The target was a bacteriocin immunity protein from Lactococcus, one of the proteins that protect bacteria from their own antimicrobial peptides.

Target sequence: MDDKSKELYNMLDSAYNDPEIKGEKELTDLILSAADKLEKECDYVAVISDLSRGISKYYMSHKILPEKMGNIYDYIKPDVAHHQLDSKLLRDQAVASGLMASSYIF

The site was a largely helical surface, and the binder was a 117-residue nanobody, numbered here sequentially rather than by an antibody scheme.

Starting nanobody: EVQLVESGGGLVQTGGSLRLSCTASGSISSFFLMGWYRQVPGTQYELVAGIFSAGIAVYEDSVKGRFTISRDNAKNTLYLQMNSLKPEDTGMYYCAGHYLHTGYESWGQGTQVTVSS

Here is the predicted structure of the unmutated complex.
Amino acid sequence: MDDKSKELYNMLDSAYNDPEIKGEKELTDLILSAADKLEKECDYVAVISDLSRGISKYYMSHKILPEKMGNIYDYIKPDVAHHQLDSKLLRDQAVASGLMASSYIF
Amino acid sequence: EVQLVESGGGLVQTGGSLRLSCTASGSISSFFLMGWYRQVPGTQYELVAGIFSAGIAVYEDSVKGRFTISRDNAKNTLYLQMNSLKPEDTGMYYCAGHYLHTGYESWGQGTQVTVSS
């Protein structure tokens, strides 16, 4: 794993063990899926895009976000935004979203 | 504290279009979520459309396909393009920004949208 992936993995591990998150199956499933993909050296951009989408979905459904999930969001945000510049038009036009649980690439 | 000012509201007939603008006194990229909320007198505020700082947009079911949220970070401006307007879209529209870690919110003063039959 490169340095970005190692740091993200450590943040995911810390969040998984956090008492505020441990009872939230939606978040623990999201964390485990991302950590597994990082261990398997899956595409980093795909992992952080899925994380960003899952965190946004959770917030829209619950109107709260545990602090460590917010820290993960802040960590991945610059790279999600950077890599989505060329695909932003597609996501804004092609992928319908507006319901709390629903967002996809335009 | 970032200040938000809405503009672009007005009176329009059913089927018409309006574009709302929300200009910020500072960087809008620091908000976790920016959005447009509306209030019909006697009701609660509802999120009409929002955009997360990483780029994902969300919409209330009743406006999907008719409204489009967008932003221009260079101009610190959030937009709401409203097409195919209906009388039930009538209300006061507020621009709001939500910070993640501090819990602070910034709200504009609102702009009135009135859709006549």

At the outset, the target's Tyr59, Met60 and Tyr73 formed a hydrophobic patch under the nanobody's Phe32 and Leu33 in CDR1, Leu47 in the framework, and Phe52, Ala54 and Val58 in CDR2. On one flank the binder's Ile56 met target Ser52 and Arg53, and on the other CDR3 reached target Leu65, Gly70 and Asp74. All structures and outcomes here were computed, not measured. Each design was made from the best one so far, which I call the parent sequence.

The first design, Phe32Tyr, added a hydroxyl to a ring resting against target Tyr59 and Tyr73. In short, the prediction was a large setback. The nanobody could no longer be placed with confidence, perhaps because the hydroxyl had neither room nor a hydrogen-bond partner in the patch.

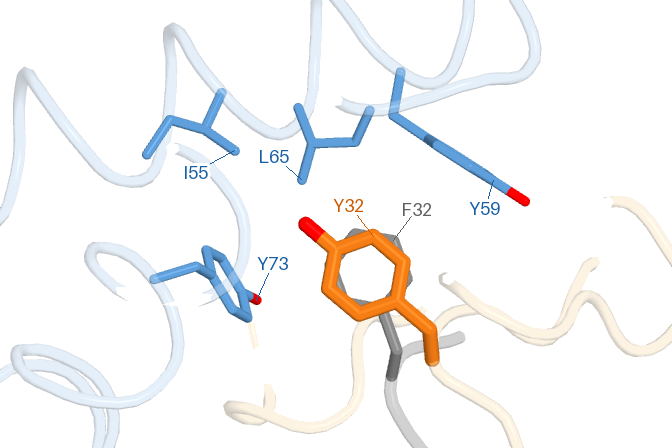
Phe32Tyr beside target Ile55, Tyr59, Leu65 and Tyr73, with the old side chain gray, the new one orange and the target's residues blue. Each close-up shows one of several predicted models, with close polar atoms joined by dashes; the text counts only contacts that most of the models share.

His101Thr replaced a CDR3 histidine that lay on target Gly70 and hydrogen-bonded to Asp74. Against the target, this design was predicted to perform worse than the parent sequence. The threonine made no lasting contact, the pose shifted, and binder Phe32 picked up target Leu65. Threonine was probably too short to reach the aspartate.

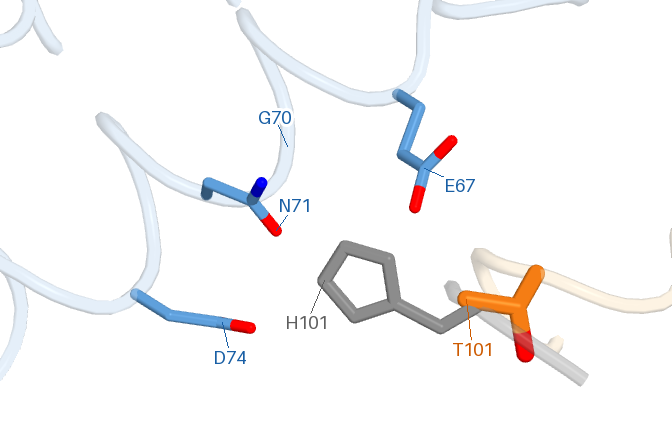
His101Thr with target Glu67, Gly70, Asn71 and Asp74.

Ser53Tyr, Ala54Leu, Val58Leu and Tyr59Arg came together in CDR2. Ser53 had grazed target Tyr73 and Lys77, while Ala54 had sat against target Tyr73 and Val80, with a backbone hydrogen bond to that tyrosine. Val58 had touched target Met60, and the binder's own Tyr59 had no stable partner. The model said the combination greatly weakened the interface. It yielded no reliable pose, and although crowding near target Tyr73 was plausible, no single mutation could be blamed.

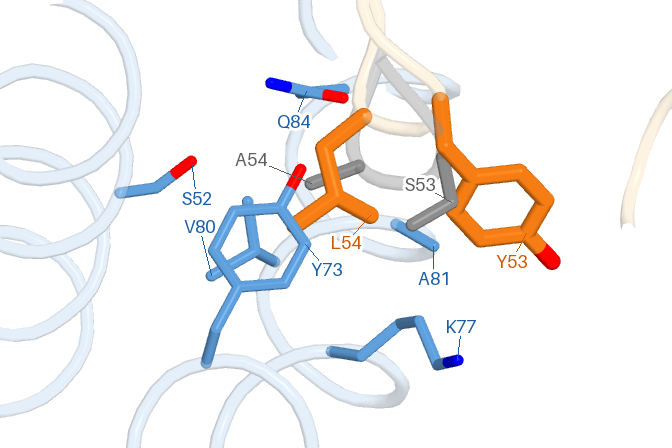
Ala54Leu and Ser53Tyr with target Tyr73, Lys77, Val80 and their neighbours.

Ala54Tyr changed only the alanine tucked against target Tyr73 and Val80. Its predicted binding was far weaker than that of the parent sequence. No convincing complex emerged, suggesting that a space suited to a methyl group could not take an aromatic ring.

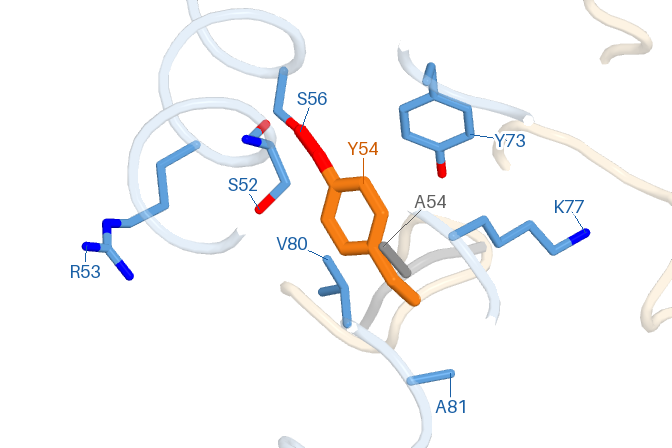
Ala54Tyr among target residues including Ser52, Tyr73, Lys77 and Val80.

Met34Val altered a CDR1 residue that had no consistent contact with the target. The binder bearing it was expected to stick better than the parent sequence, and the mutation was carried forward. Valine did not engage the target either, so contacts did not explain the gain. This position usually faces into the nanobody core, where a β-branched residue may have steadied the neighbouring Phe32 and Leu33.

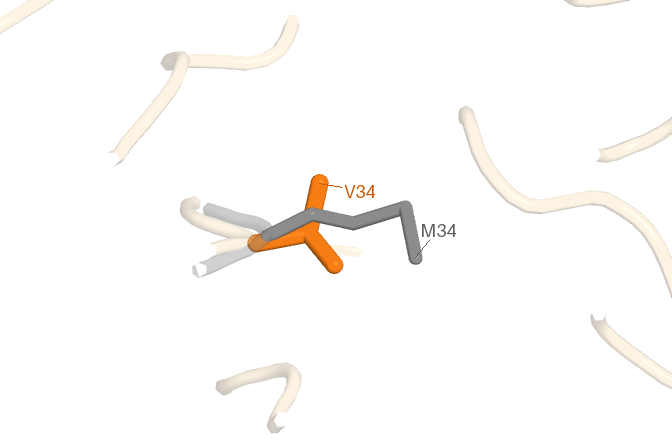
Met34Val, with no target residue near enough to be drawn.

Phe32Met put a flexible chain in place of the ring on target Tyr59 and Tyr73. The computed verdict was a major setback, with no trustworthy pose. Taken with the tyrosine result, this suggested that the site needed the flat, nonpolar shape of phenylalanine, and that hydrophobicity alone was not enough.

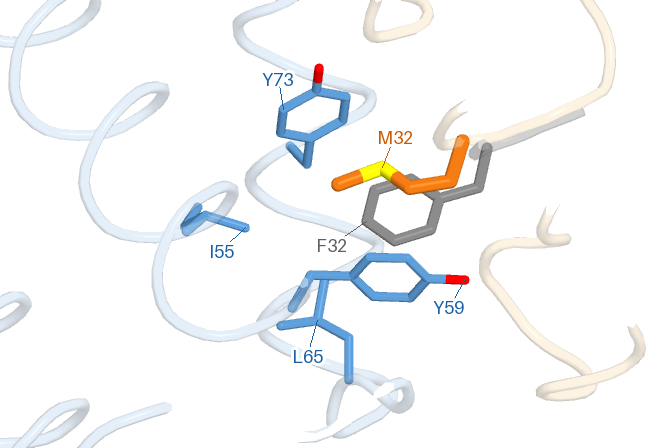
Phe32Met with target Ile55, Tyr59, Leu65 and Tyr73.

Phe52Tyr modified the CDR2 ring that covered target Ser56, Tyr59 and Met60. In the prediction it performed far worse than the parent sequence, and its placement became uncertain. Burying a hydroxyl costs both space and hydration, and the target probably offered nothing in return.

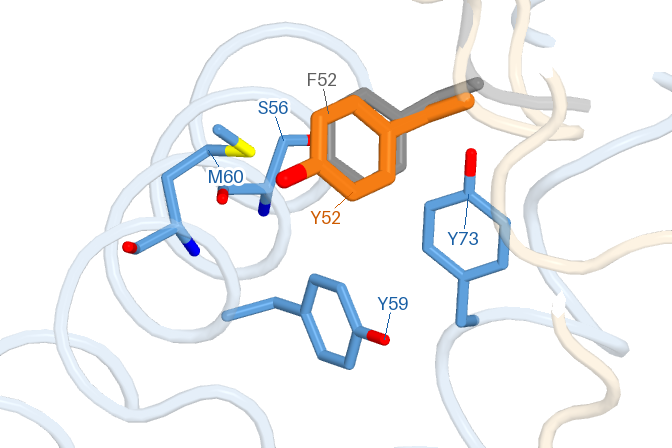
Phe52Tyr laid onto the parent's pose, with target Ser56, Tyr59, Met60 and Tyr73.

Ala54Arg replaced the alanine that now touched target Lys77 as well as Tyr73 and Val80. According to the model, it severely weakened the interface, leaving no dependable pose. Bulk was again the likely problem, possibly compounded by a positive charge beside the lysine.

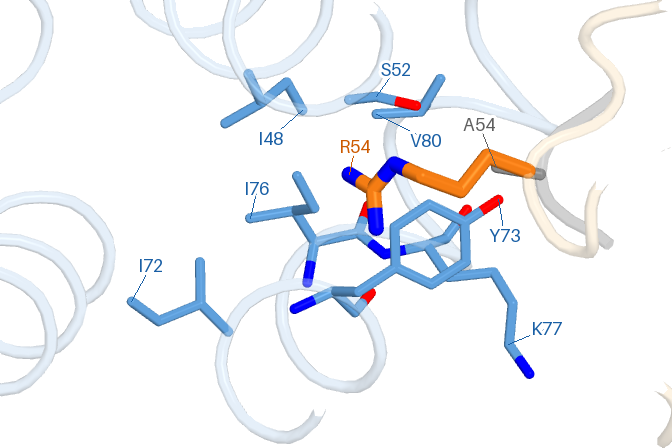
Ala54Arg laid onto the parent's pose, among target residues including Ser52, Tyr73, Lys77 and Val80.

Leu33Arg exchanged a CDR1 leucine that leaned on target Tyr59. Here the computed binding was much weaker than that of the parent sequence. The model could not settle on a complex, and I suspect the charge was too costly to bury against the hydrophobic patch.

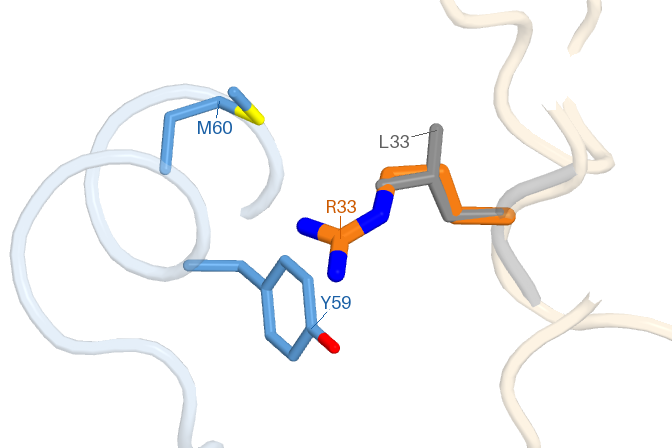
Leu33Arg laid onto the parent's pose, with target Tyr59 and Met60.

Leu33Tyr put a ring at that same contact with target Tyr59. This binder was predicted to hold the target less well than the parent sequence. The new tyrosine reached both Tyr59 and Met60 of the target, so touching more did not mean fitting better. Leucine's compact, nonpolar shape probably suited the space more closely.

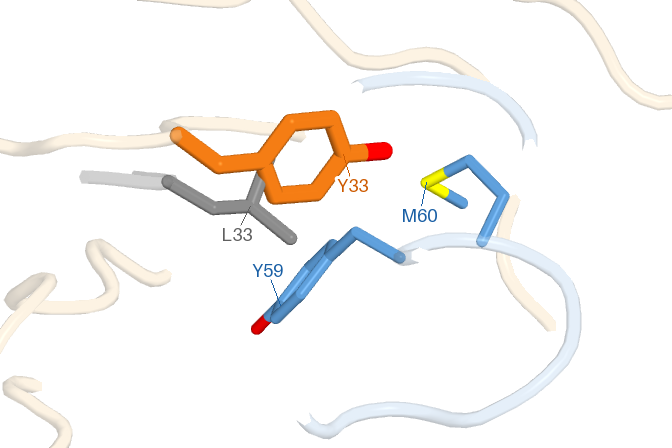
Leu33Tyr with target Tyr59 and Met60.

The next design combined Phe52Val, Ser53Arg, Leu100Trp and His101Asn. Phe52 had covered target Ser56, Tyr59 and Met60, and Ser53 had brushed target Tyr73 and Lys77. In CDR3, Leu100 had rested on target Leu65 and Gly70, and His101 had engaged target Gly70 and Asp74. The predicted result was a large setback. No credible pose remained, and with two contact loops changed at once, the causes could not be separated.

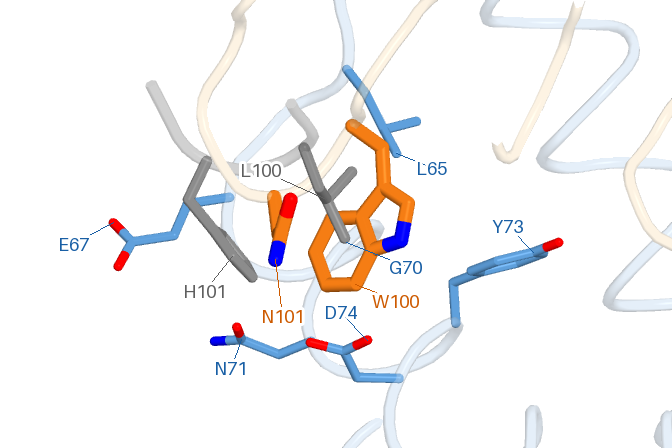
Leu100Trp and His101Asn with target Leu65, Gly70, Asp74 and their neighbours.

Ser29Pro, Phe52Ala, Ala54Thr and Val58Leu were also tried together. Ser29 had only skimmed target Lys77, whereas the other three had spanned the patch from target Met60 to Val80. This design performed worse than the parent sequence in the model. Pro29 had no regular contact, and Ala52 scarcely reached target Ser56 and Tyr73. Thr54 kept the alanine's packing but lost its backbone hydrogen bond, while Leu58 spread across target Arg53, Ser56 and Met60.

Elsewhere, binder Ser53 gained a hydrogen bond to target Tyr73, binder Tyr37 and Ile56 picked up target Lys63 and Val80 respectively, and binder Leu100 left target Gly70. The new contacts may not have repaid the loss of the Phe52 ring, though that mutation was not isolated.

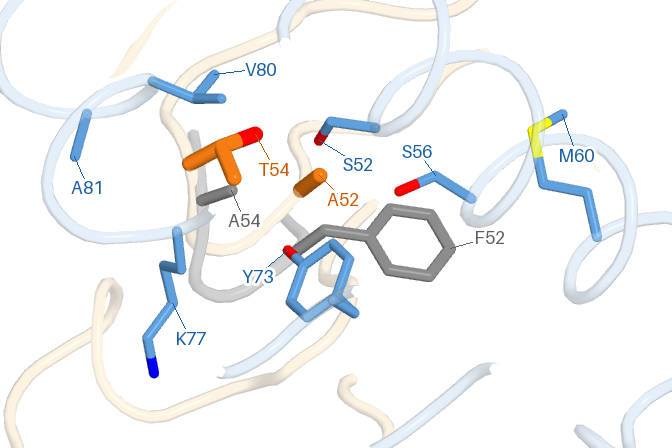
Ala54Thr and Phe52Ala with target residues including Ser56, Met60, Tyr73 and Val80.

Val58Phe enlarged a side chain that sat on target Met60. The model indicated a weaker interface. Phenylalanine touched the same methionine and found no new partner, so the contacts gave no clear reason for the loss.

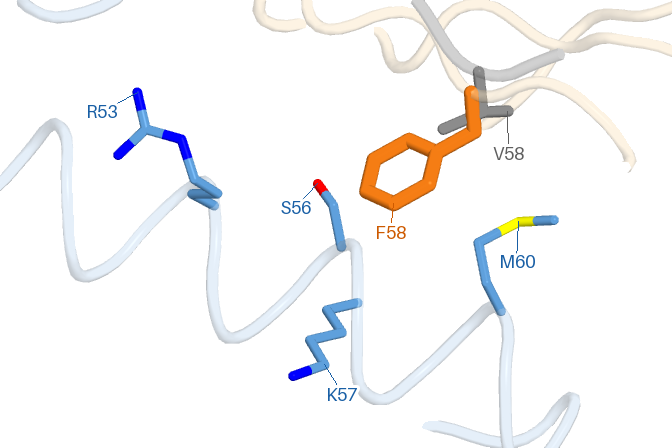
Val58Phe with target Arg53, Ser56, Lys57 and Met60.

Ser29Glu, Phe52Val, Val58Thr and Leu100Arg made up another design. Ser29 had lain just within reach of target Lys77, Phe52 and Val58 had shared the surface around target Met60, and Leu100 had covered target Leu65 and Gly70. Binding was predicted to be far weaker than that of the parent sequence, and no pose was well supported. The combined loss of hydrophobic packing was a likely cause.

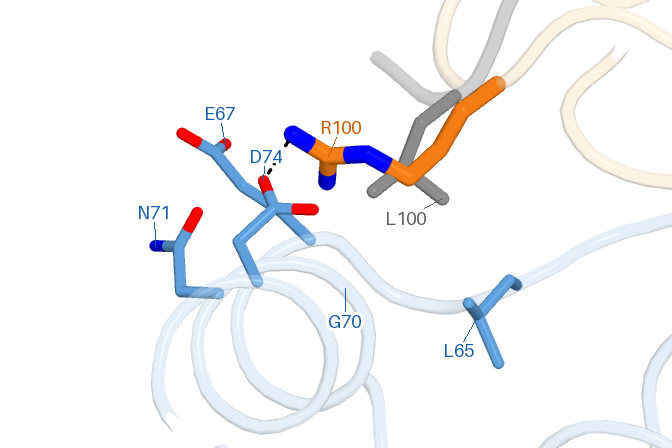
Leu100Arg with target Leu65, Glu67, Gly70, Asn71 and Asp74.

Ile56Arg replaced the CDR2 isoleucine lying along target Arg53. The resulting binder was expected to stick worse than the parent sequence. The new arginine still lay against the target's, but this brought two positive charges close together, and they probably repelled each other.

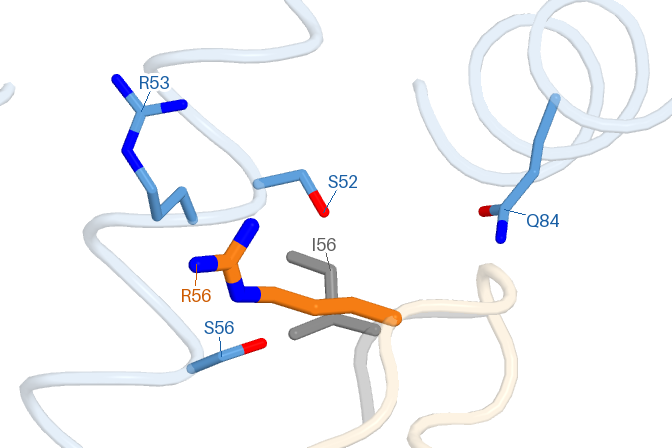
Ile56Arg with target Ser52, Arg53, Ser56 and Gln84.

His98Val changed a CDR3 residue in glancing contact with target Tyr59. The prediction was an improvement, and the mutation joined Met34Val in the parent sequence. Valine touched that tyrosine just as lightly, and binder Leu100 lost its contact with target Leu65, so the contacts did not account for the gain. A small nonpolar residue may have supported the loop better.

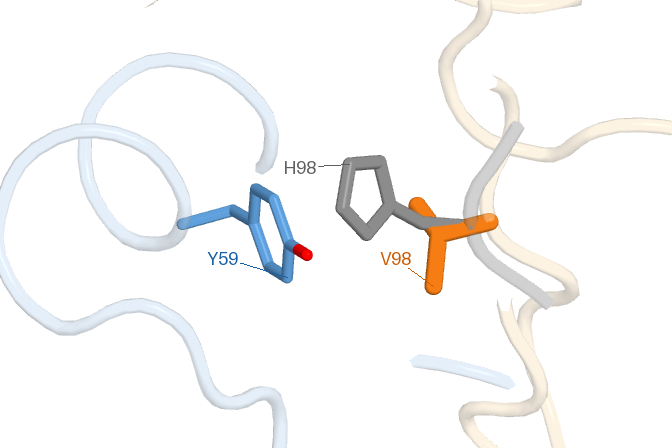
His98Val beside target Tyr59.

Ala54Asp introduced a carboxylate where the alanine met target Tyr73 and Val80. The model said it weakened the interface greatly. Yet the aspartate kept the packing and the backbone hydrogen bond, and added hydrogen bonds to target Ser52 and Tyr73, while binder Ile56 came away from target Arg53. The new bonds probably could not pay for stripping water from a charge in so confined a space.

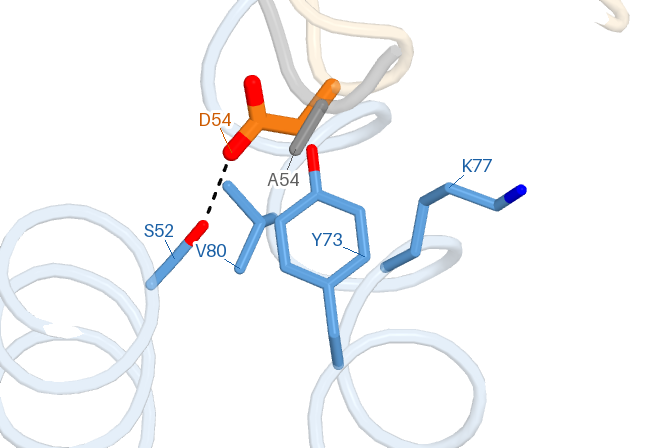
Ala54Asp with target Ser52, Tyr73, Lys77 and Val80.

Ile56Val, Ala57Ile, Val58Tyr and Tyr99Arg were made as a set. Ile56 had touched target Ser52 and Arg53, Val58 had rested on target Met60, and neither Ala57 nor Tyr99 had a steady partner. Predicted binding was stronger than that of the parent sequence, and all four were kept. Val56 lay on target Arg53 and Ser56, Ile57 grazed target Arg91, and Tyr58 stayed on target Met60. Arg99 made no persistent contact, while binder Leu100 gained target Tyr73. The credit belonged to the set, and since phenylalanine alone at 58 had fared worse, I would not assume the new ring was responsible.

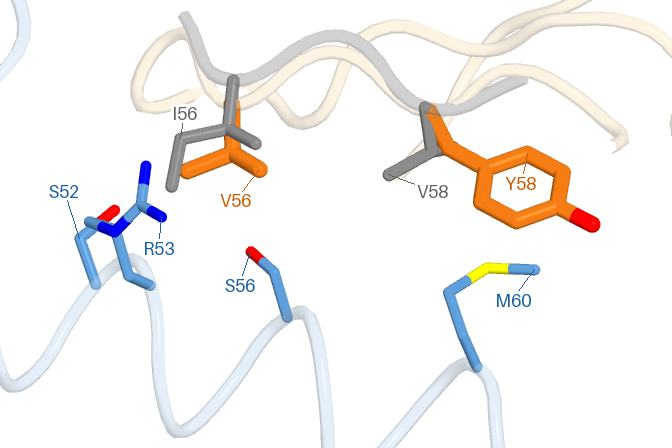
Ile56Val and Val58Tyr, the old binder laid onto the new pose, with target Ser52, Arg53, Ser56 and Met60.

That design was the best overall, carrying Met34Val, Ile56Val, Ala57Ile, Val58Tyr, His98Val and Tyr99Arg. It was predicted to bind far better than the starting nanobody, with a confidently modelled interface.

Final nanobody: EVQLVESGGGLVQTGGSLRLSCTASGSISSFFLVGWYRQVPGTQYELVAGIFSAGVIYYEDSVKGRFTISRDNAKNTLYLQMNSLKPEDTGMYYCAGVRLHTGYESWGQGTQVTVSS

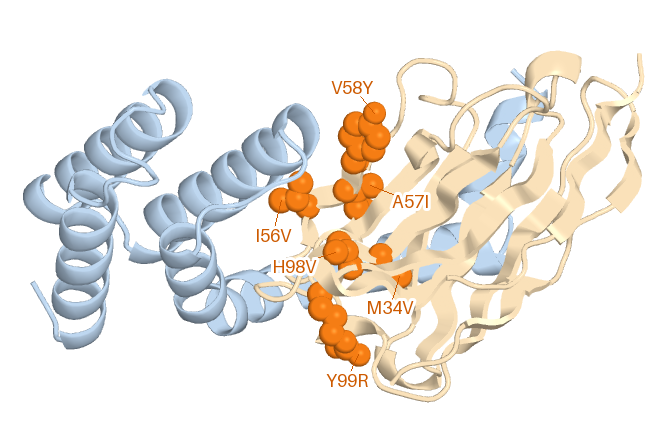
The whole final complex, with the target pale blue, the binder pale orange and the side chains that differ from the start as orange spheres.

For this target, the predictions favored a closely fitted hydrophobic centre over its Tyr59, Met60 and Tyr73. On the binder, that meant phenylalanine at 32 and 52, leucine at 33, and alanine at 54, whose backbone ended up hydrogen-bonded to target Tyr73 and Gln84. At the flanks they favored an uncharged, aliphatic residue at 56 beside target Arg53, and histidine at 101 to reach target Asp74. Binder Leu100 covered target Gly70 and Tyr73, and framework Leu47 and Thr68 met target Met60 and Arg91 respectively, though none of these three was tested alone.

The predictions disfavored hydroxyls on the binder's two central phenylalanines, bulk or charge at 33 and 54, and a positive charge at 56, even when a mutation added contacts or hydrogen bonds. The predicted gains came from keeping that centre intact and adjusting its surroundings, with valines at 34 and 98 and the joint change at 56, 57, 58 and 99.